Designing a minibinder against an AcrR family regulator

The surface this binder covers is mostly helical, a stretch of aromatic and aliphatic side chains bordered by charged ones. It belongs to an AcrR family transcriptional regulator from Rhizobium lusitanum, and the sequence shown may be one domain of that protein. All structures and binding outcomes here are computational predictions, and none comes from an experiment.

Target: MTTNRIAEVAGVSIGSLYQYFPNKRSVFSALHERHVGDVRSALQHHIADFGSSSFSEFVVGLVEALVDIHSVDAELHRLVSTVISEGPEHFRAALHAAFAGAITRCGAKDMDRILFVLPNLVEGLVHGVTLSPLASRDAKGEAVTATLAYLAIHQELGR

Starting binder: MSEELKELREELRELTRRLRELMNSDEDNIPEAVAVYMRIIEVQAKIYRALRREDEEEEEEEARQ

A model of the two together, with the target as the first chain:
Amino acid sequence: MTTNRIAEVAGVSIGSLYQYFPNKRSVFSALHERHVGDVRSALQHHIADFGSSSFSEFVVGLVEALVDIHSVDAELHRLVSTVISEGPEHFRAALHAAFAGAITRCGAKDMDRILFVLPNLVEGLVHGVTLSPLASRDAKGEAVTATLAYLAIHQELGR
Amino acid sequence: MSEELKELREELRELTRRLRELMNSDEDNIPEAVAVYMRIIEVQAKIYRALRREDEEEEEEEARQ
Repeated sequence: MTTNRIAEVAGVSIGSLYQYFPNKRSVFSALHERHVGDVRSALQHHIADFGSSSFSEFVVGLVEALVDIHSVDAELHRLVSTVISEGPEHFRAALHAAFAGAITRCGAKDMDRILFVLPNLVEGLVHGVTLSPLASRDAKGEAVTATLAYLAIHQELGR
Repeated sequence: MSEELKELREELRELTRRLRELMNSDEDNIPEAVAVYMRIIEVQAKIYRALRREDEEEEEEEARQ
């Protein structure tokens, strides 16, 4: 049974942590680095729980997880990144690395293409909903549909 | 669970607005800013669990068809 591992990103007690840091920037740098690591770990555990599902079901599950992460976590990351003077690429790189780890099990040489296309597709769709007012739940459905169509053309689904 | 997600997303929006205020302020507000940040993490975890339940319900419905 798949657990709600992404939902378990909560940190340990923070009450004593900030007394060791001289300023707001340093506190939030430490807090957010931990948070990004927890999100990555949750995604990787979701992958480890993935059983004998088909390749397409596996990839769809990862795409759905990425959509959720972008729709829920991206605003916090943007806000904190401004304070800690960290570019947006740190969070994206962490998510991309987690996705790459998930796909590495499949071992096919076409995986470089999937690893480039799908994370960027998801990010673009979630960001595009913010710019063009579609219902937010439509981004997940569109991402899944686009993913399945993309995989069908490259025949990773039927083979 | 659409209503649960609406309430959680509204809470997340309000907490994020509050954190933005605290982050943009020059005042020494670290304890409150950390508390708000940690509450955001907690609310996000609730949203993730609610989204997971929706996905599981959808999958069960598709399997019946």

The binder has 65 residues and forms two helices joined by a loop. Its L19, M23, A33 and Y37 gather around target F28, and the end of its first helix offers backbone hydrogen bonds to target K24. Each variant is built on the best design so far, called the working design. Mutations are always in the binder, and target residues are marked as such.

We first examine binding for the M38F variant, and the predicted result is a loss relative to the starting design. M38, on the second helix, lies against target I14. Phenylalanine keeps that contact and adds target L31, but binder Y37 loses target V80. The rigid ring may disturb the packing next door.

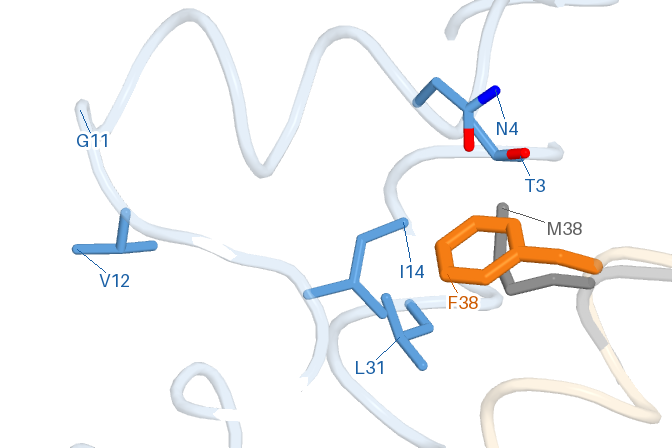
M38F near target I14 and L31, with the old side chain gray, the new one orange and target residues blue. In every panel, a dashed line is a polar contact in that particular model; a bond that most other predictions lack is treated as absent in the text.

Carrying R9H, L19I, I47Y and R52E, the modelled complex appears far less stable than the working design. No reliable binding arrangement emerges. Of the original residues, only L19 is well engaged, against target F28 and L79. A branch closer to the backbone might fit badly there, but the four mutations cannot be separated.

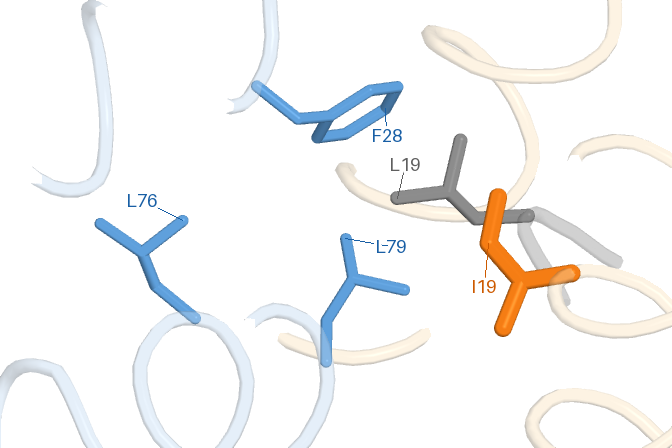
L19I beside target F28, L76 and L79.

Assuming the binder acquires R49Y and R52V, the complex is predicted to be less stable. Both sit late in the second helix. R49 touches target N4 and tyrosine does not, while position 52 has no lasting partner either way. Binder Q44 gains target L76, so the contacts explain little of the loss.

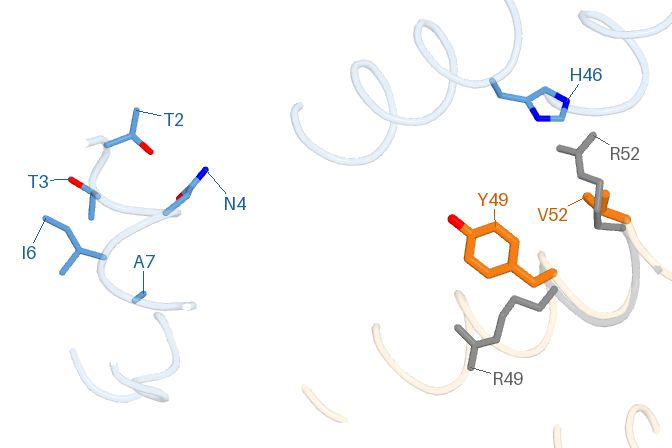
R49Y and R52V near target T3, N4 and I6.

For the P31M variant, predicted binding is weaker than for the working design. P31, near the start of the second helix, rests against target Y18, whereas methionine reaches target I14 instead. Binder I30 trades target N23 for target F28, and Y37 loses target V80. The compact proline ring probably helps seat this end of the helix.

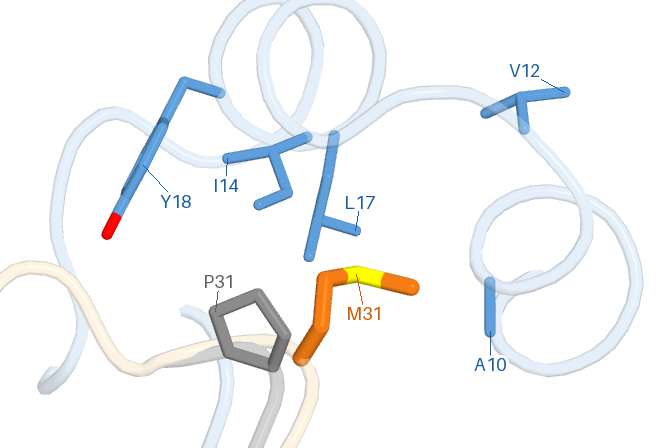
P31M among target I14, L17 and Y18.

With A33M and Q44K, the modelled complex appears more stable, and this variant becomes the working design. In the second helix, methionine keeps alanine's contact with target F28 and extends to target K24. Q44 hydrogen-bonds to the backbone of target V72, while lysine instead forms salt bridges with target D38 and D73. A longer nonpolar chain and a positive charge between acids are both plausible gains, though neither is tested alone. The binder also shifts: L12 meets target V72, V34 moves from target L31 to target F21, and R20 loses its salt bridge to target E75.

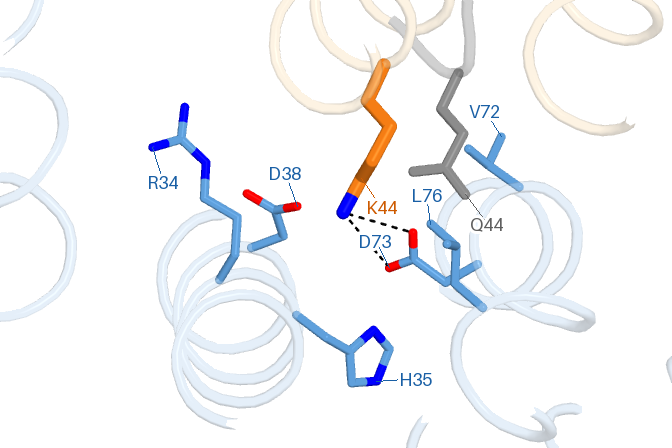
Q44K with target D38, V72 and D73.

If the binder takes on L19E, M23L, A35L and Y48H, the complex is expected to be much less stable. The prediction finds no dependable way to dock it. L19 and M23 had covered target F28 and L79, Y48 had covered target I69 and V72, and A35 had no regular partner. Burying a charge at position 19 is a likely cost, though the other mutations may contribute.

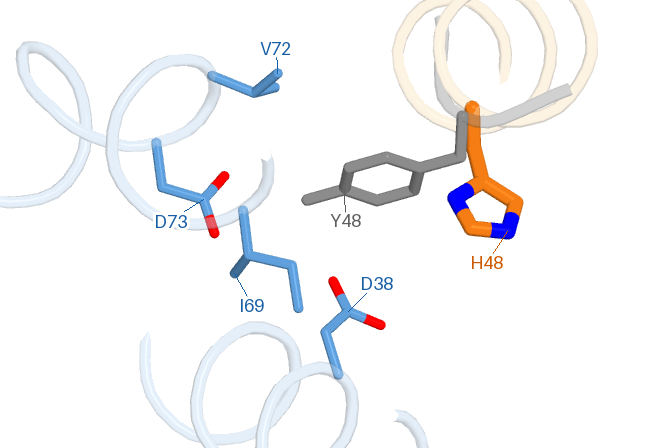
Y48H near target I69, V72 and D73, with the variant overlaid on the earlier design's pose.

Testing A45D gives a predicted gain in binding, and the mutation joins the working design. A45, midway along the second helix, makes no sustained contact. Aspartate forms a salt bridge with target R34, so an idle position now supplies a complementary charge, which probably explains the gain. Elsewhere, binder D28 hydrogen-bonds to target Y18, M33 reaches target V27 and L12 reaches target D73.

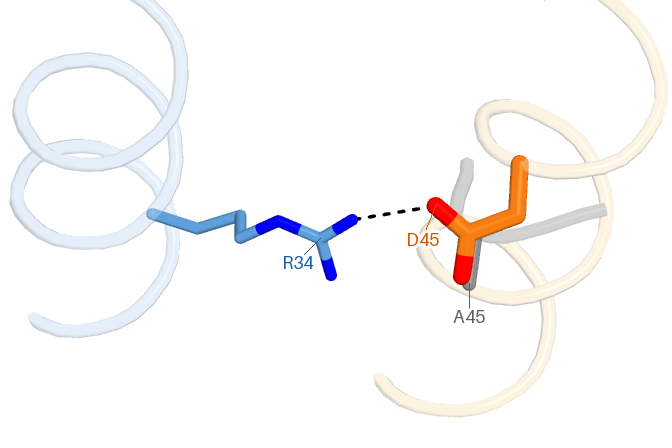
A45D beside target R34.

Carrying D45L, the complex appears far less stable in the prediction. Leucine is close to aspartate in size but cannot pair with target R34, and no convincing binding arrangement remains. Since the earlier alanine allowed docking without that salt bridge, a bulkier nonpolar group may itself be unwelcome in this charged spot.

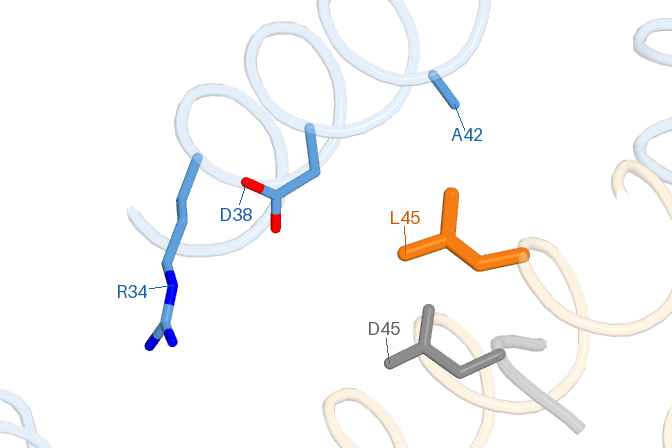
D45L near target R34, D38 and A42.

Assuming the binder acquires S25D, M33W, I41V and L51W, the complex is predicted to be much less stable. Position 25, in the loop, keeps its backbone hydrogen bond to target K24, and position 41 stays against target R34. W33 meets target K24, V27 and F28 as methionine does, and W51 lies against target D68 and V72. However, binder I30 loses target K24 and P31 loses target Y18. One reading is that added bulk displaces the start of the second helix.

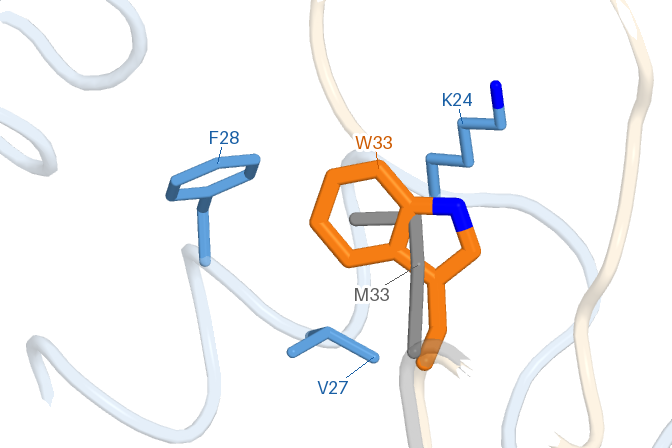
M33W with target K24, V27 and F28.

When binding is computed for M23Y with M38F, the result is parity with the working design, which stays unchanged. Tyrosine, at the end of the first helix, keeps target F28 and adds target K24 and V83. Position 38, now facing target A10, adds target I6 and A7 as phenylalanine. The wider contact brings no evident benefit. M38F alone was unfavorable earlier, so either its new surroundings or M23Y may offset that cost.

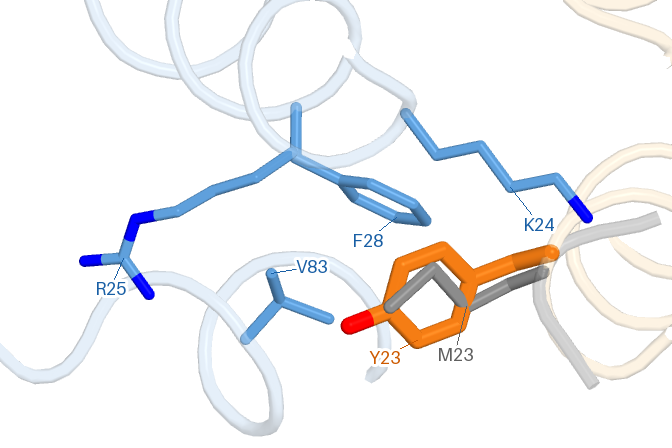
M23Y beside target K24, F28 and V83.

With R20V, M23R, M33A and K44R, the modelled complex appears far less stable. V20 still meets target L79, and R23 keeps target F28 while hydrogen-bonding to target T82. Alanine at 33 gives up target K24 and F28 and only grazes target V27. R44 retains the salt bridges to target D38 and D73 but sits near the positive target R34. Lost packing and charge repulsion could both contribute.

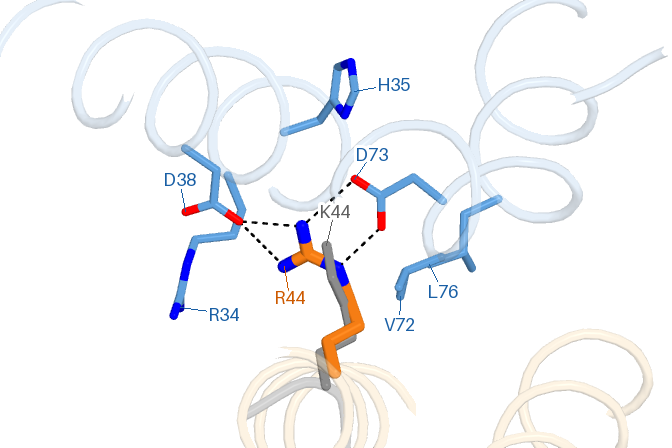
K44R among target R34, D38 and D73.

Given T16L, E32M, V34L and Y48K, the complex is expected to be much less stable. L16 keeps threonine's partners, target E75, L76 and L79, and position 32 stays off the interface. L34 adds target V27 to target L17 and F21. K48 gains a salt bridge with target D38 but abandons target I69 and V72, while binder L12 and I40 lose contacts nearby. The new ion pair may be poor compensation for uncovering that nonpolar patch.

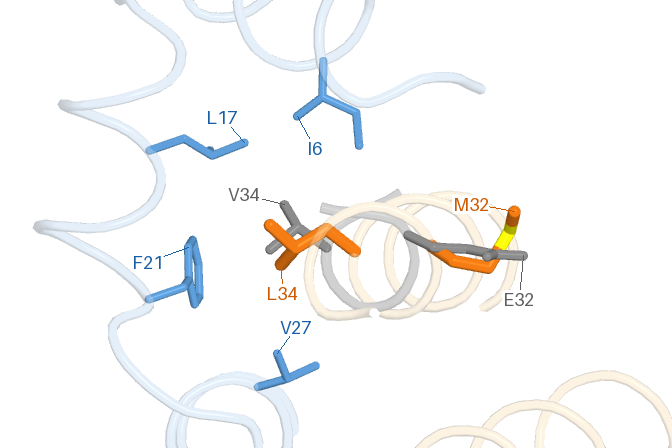
V34L and E32M near target L17, F21 and V27.

Examining M23L with D45W, we find a large predicted loss in binding. L23 adds target K24 and L79 to its contact with target F28. Tryptophan gives up the salt bridge with target R34 and lies against target H35, D38 and V39. The binder shifts, and its D28 loses the hydrogen bond to target Y18. This agrees with D45L, although M23L may share the responsibility.

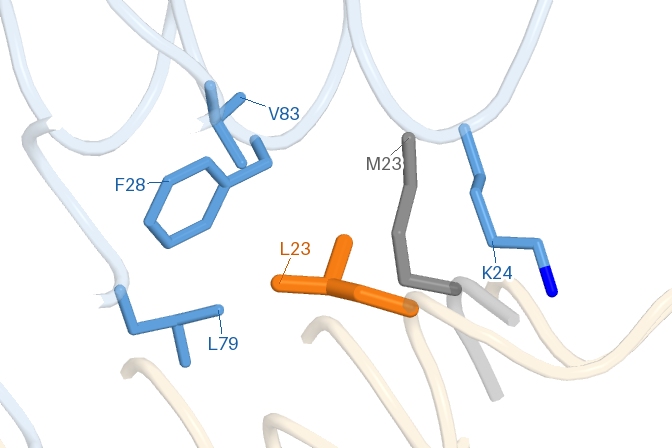
M23L with target K24, F28 and L79.

Carrying L12Y, the modelled complex appears far less stable. L12, in the first helix, touches target V72 and D73. Tyrosine lies against target V72 and L76 and hydrogen-bonds to the backbone of the former. At the distant loop end, however, binder D28 and I30 both lose target Y18, and I30 loses target K24. The larger ring may lever the binder out of position.

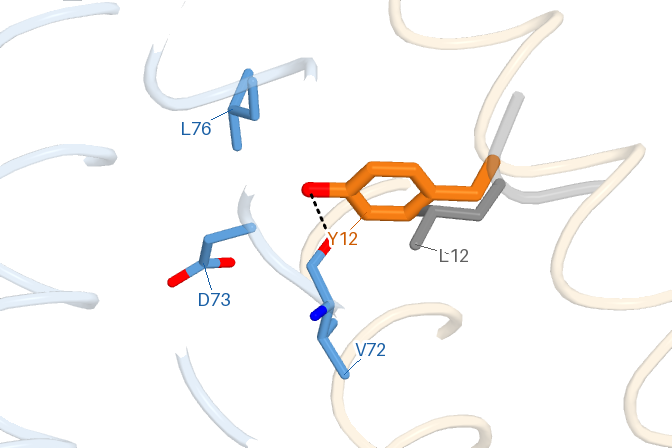
L12Y near target V72, D73 and L76.

Assuming the binder acquires L22F, S25G, I30V and K44A, the complex is predicted to be much less stable. No trustworthy placement is found. L22 and S25 had offered backbone hydrogen bonds to target K24, and I30 had nestled among target Y18, N23 and K24. Alanine at 44 cannot bridge target D38 and D73, a plausible cost, though glycine might also loosen the loop.

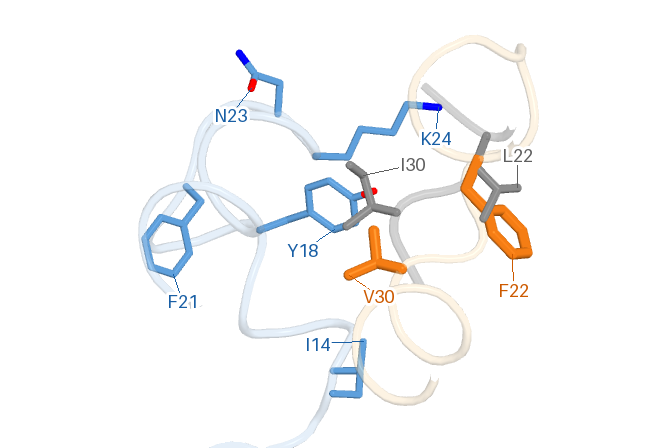
I30V and L22F near target Y18, N23 and K24.

For T16N, N29A, Y37M and I41N, computed binding shows a gain, and all four enter the working design. N16 keeps target E75 and L76 but releases target L79. Position 29 only brushes target K24, before and after. M37 retains tyrosine's contacts with target F21, V27 and L31, though not target A30, and N41 draws back from target R34. Binder K44 also comes near target R34, a like charge. The contacts do not account for the gain, although flexible methionine may fit its nonpolar neighbors more easily.

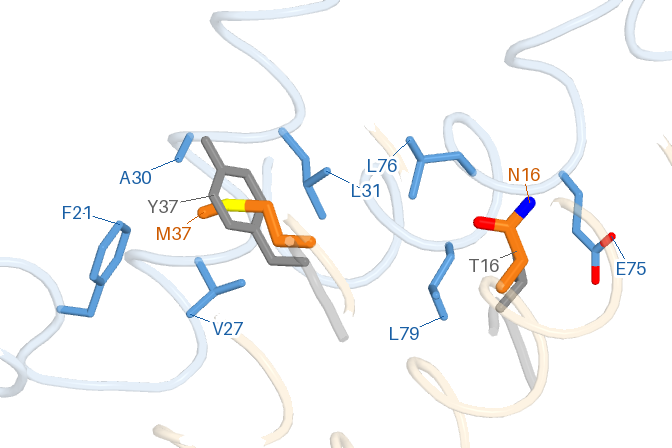
Y37M and T16N with target F21, V27, L31, E75 and L76.

With I30V, the modelled complex appears about as stable as the working design, so isoleucine stays. Valine touches the same target residues, Y18, F21, N23 and K24, suggesting that the extra carbon matters little. By itself, I30V is therefore an unlikely cause of the large loss in the earlier variant that contained it.

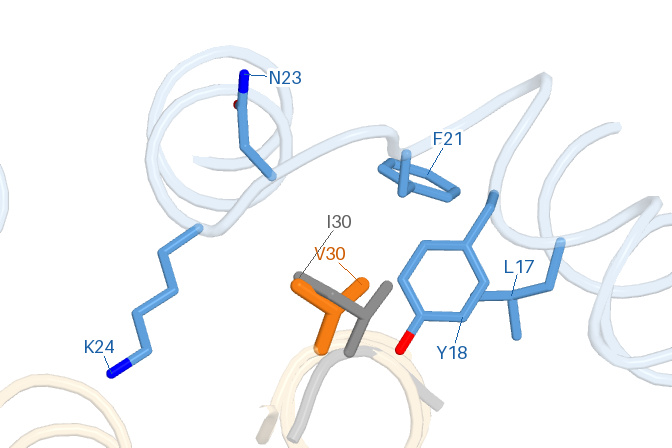
I30V among target Y18, F21, N23 and K24.

The best design overall carries T16N, N29A, A33M, Y37M, I41N, Q44K and A45D. It is predicted to bind far better than the starting design, and its modelled interface is a confident one.

Final binder: MSEELKELREELRELNRRLRELMNSDEDAIPEMVAVMMRINEVKDKIYRALRREDEEEEEEEARQ

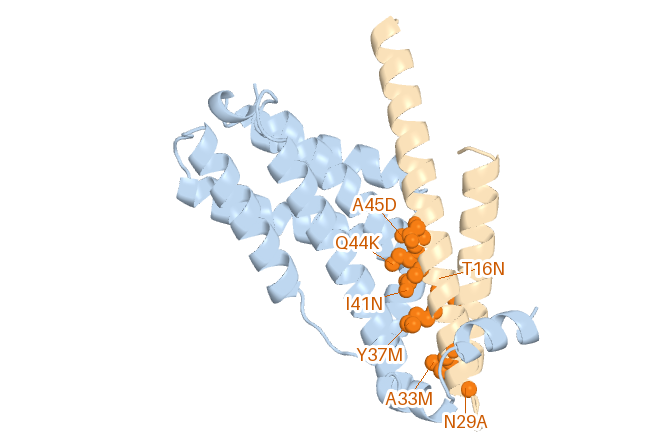
The final complex, with the target pale blue, the binder pale orange and side chains that differ from the start as orange spheres.

The predictions favor nonpolar cover for the target's L17, Y18, F21, V27, F28, L31 and L79. The binder supplies it with L19, M23, isoleucine or valine at 30, P31, M33, V34 and M37, while backbone groups around its loop hold target K24. At the other end, binder L12, I47 and Y48 cover target V72. Between these patches, the predictions favor matched charges: lysine at binder 44 for target D38 and D73, and aspartate at 45 for target R34.

The clearest things to avoid, each tested alone, are leucine at binder 45, tyrosine at 12 and methionine at 31. Variants with a charge at 19, tryptophan at 33, a return to alanine at 33, or no tyrosine at 48 also fare poorly, though always alongside other mutations. Larger side chains often add local contacts without improving predicted binding, so each is best judged by what happens across the whole interface.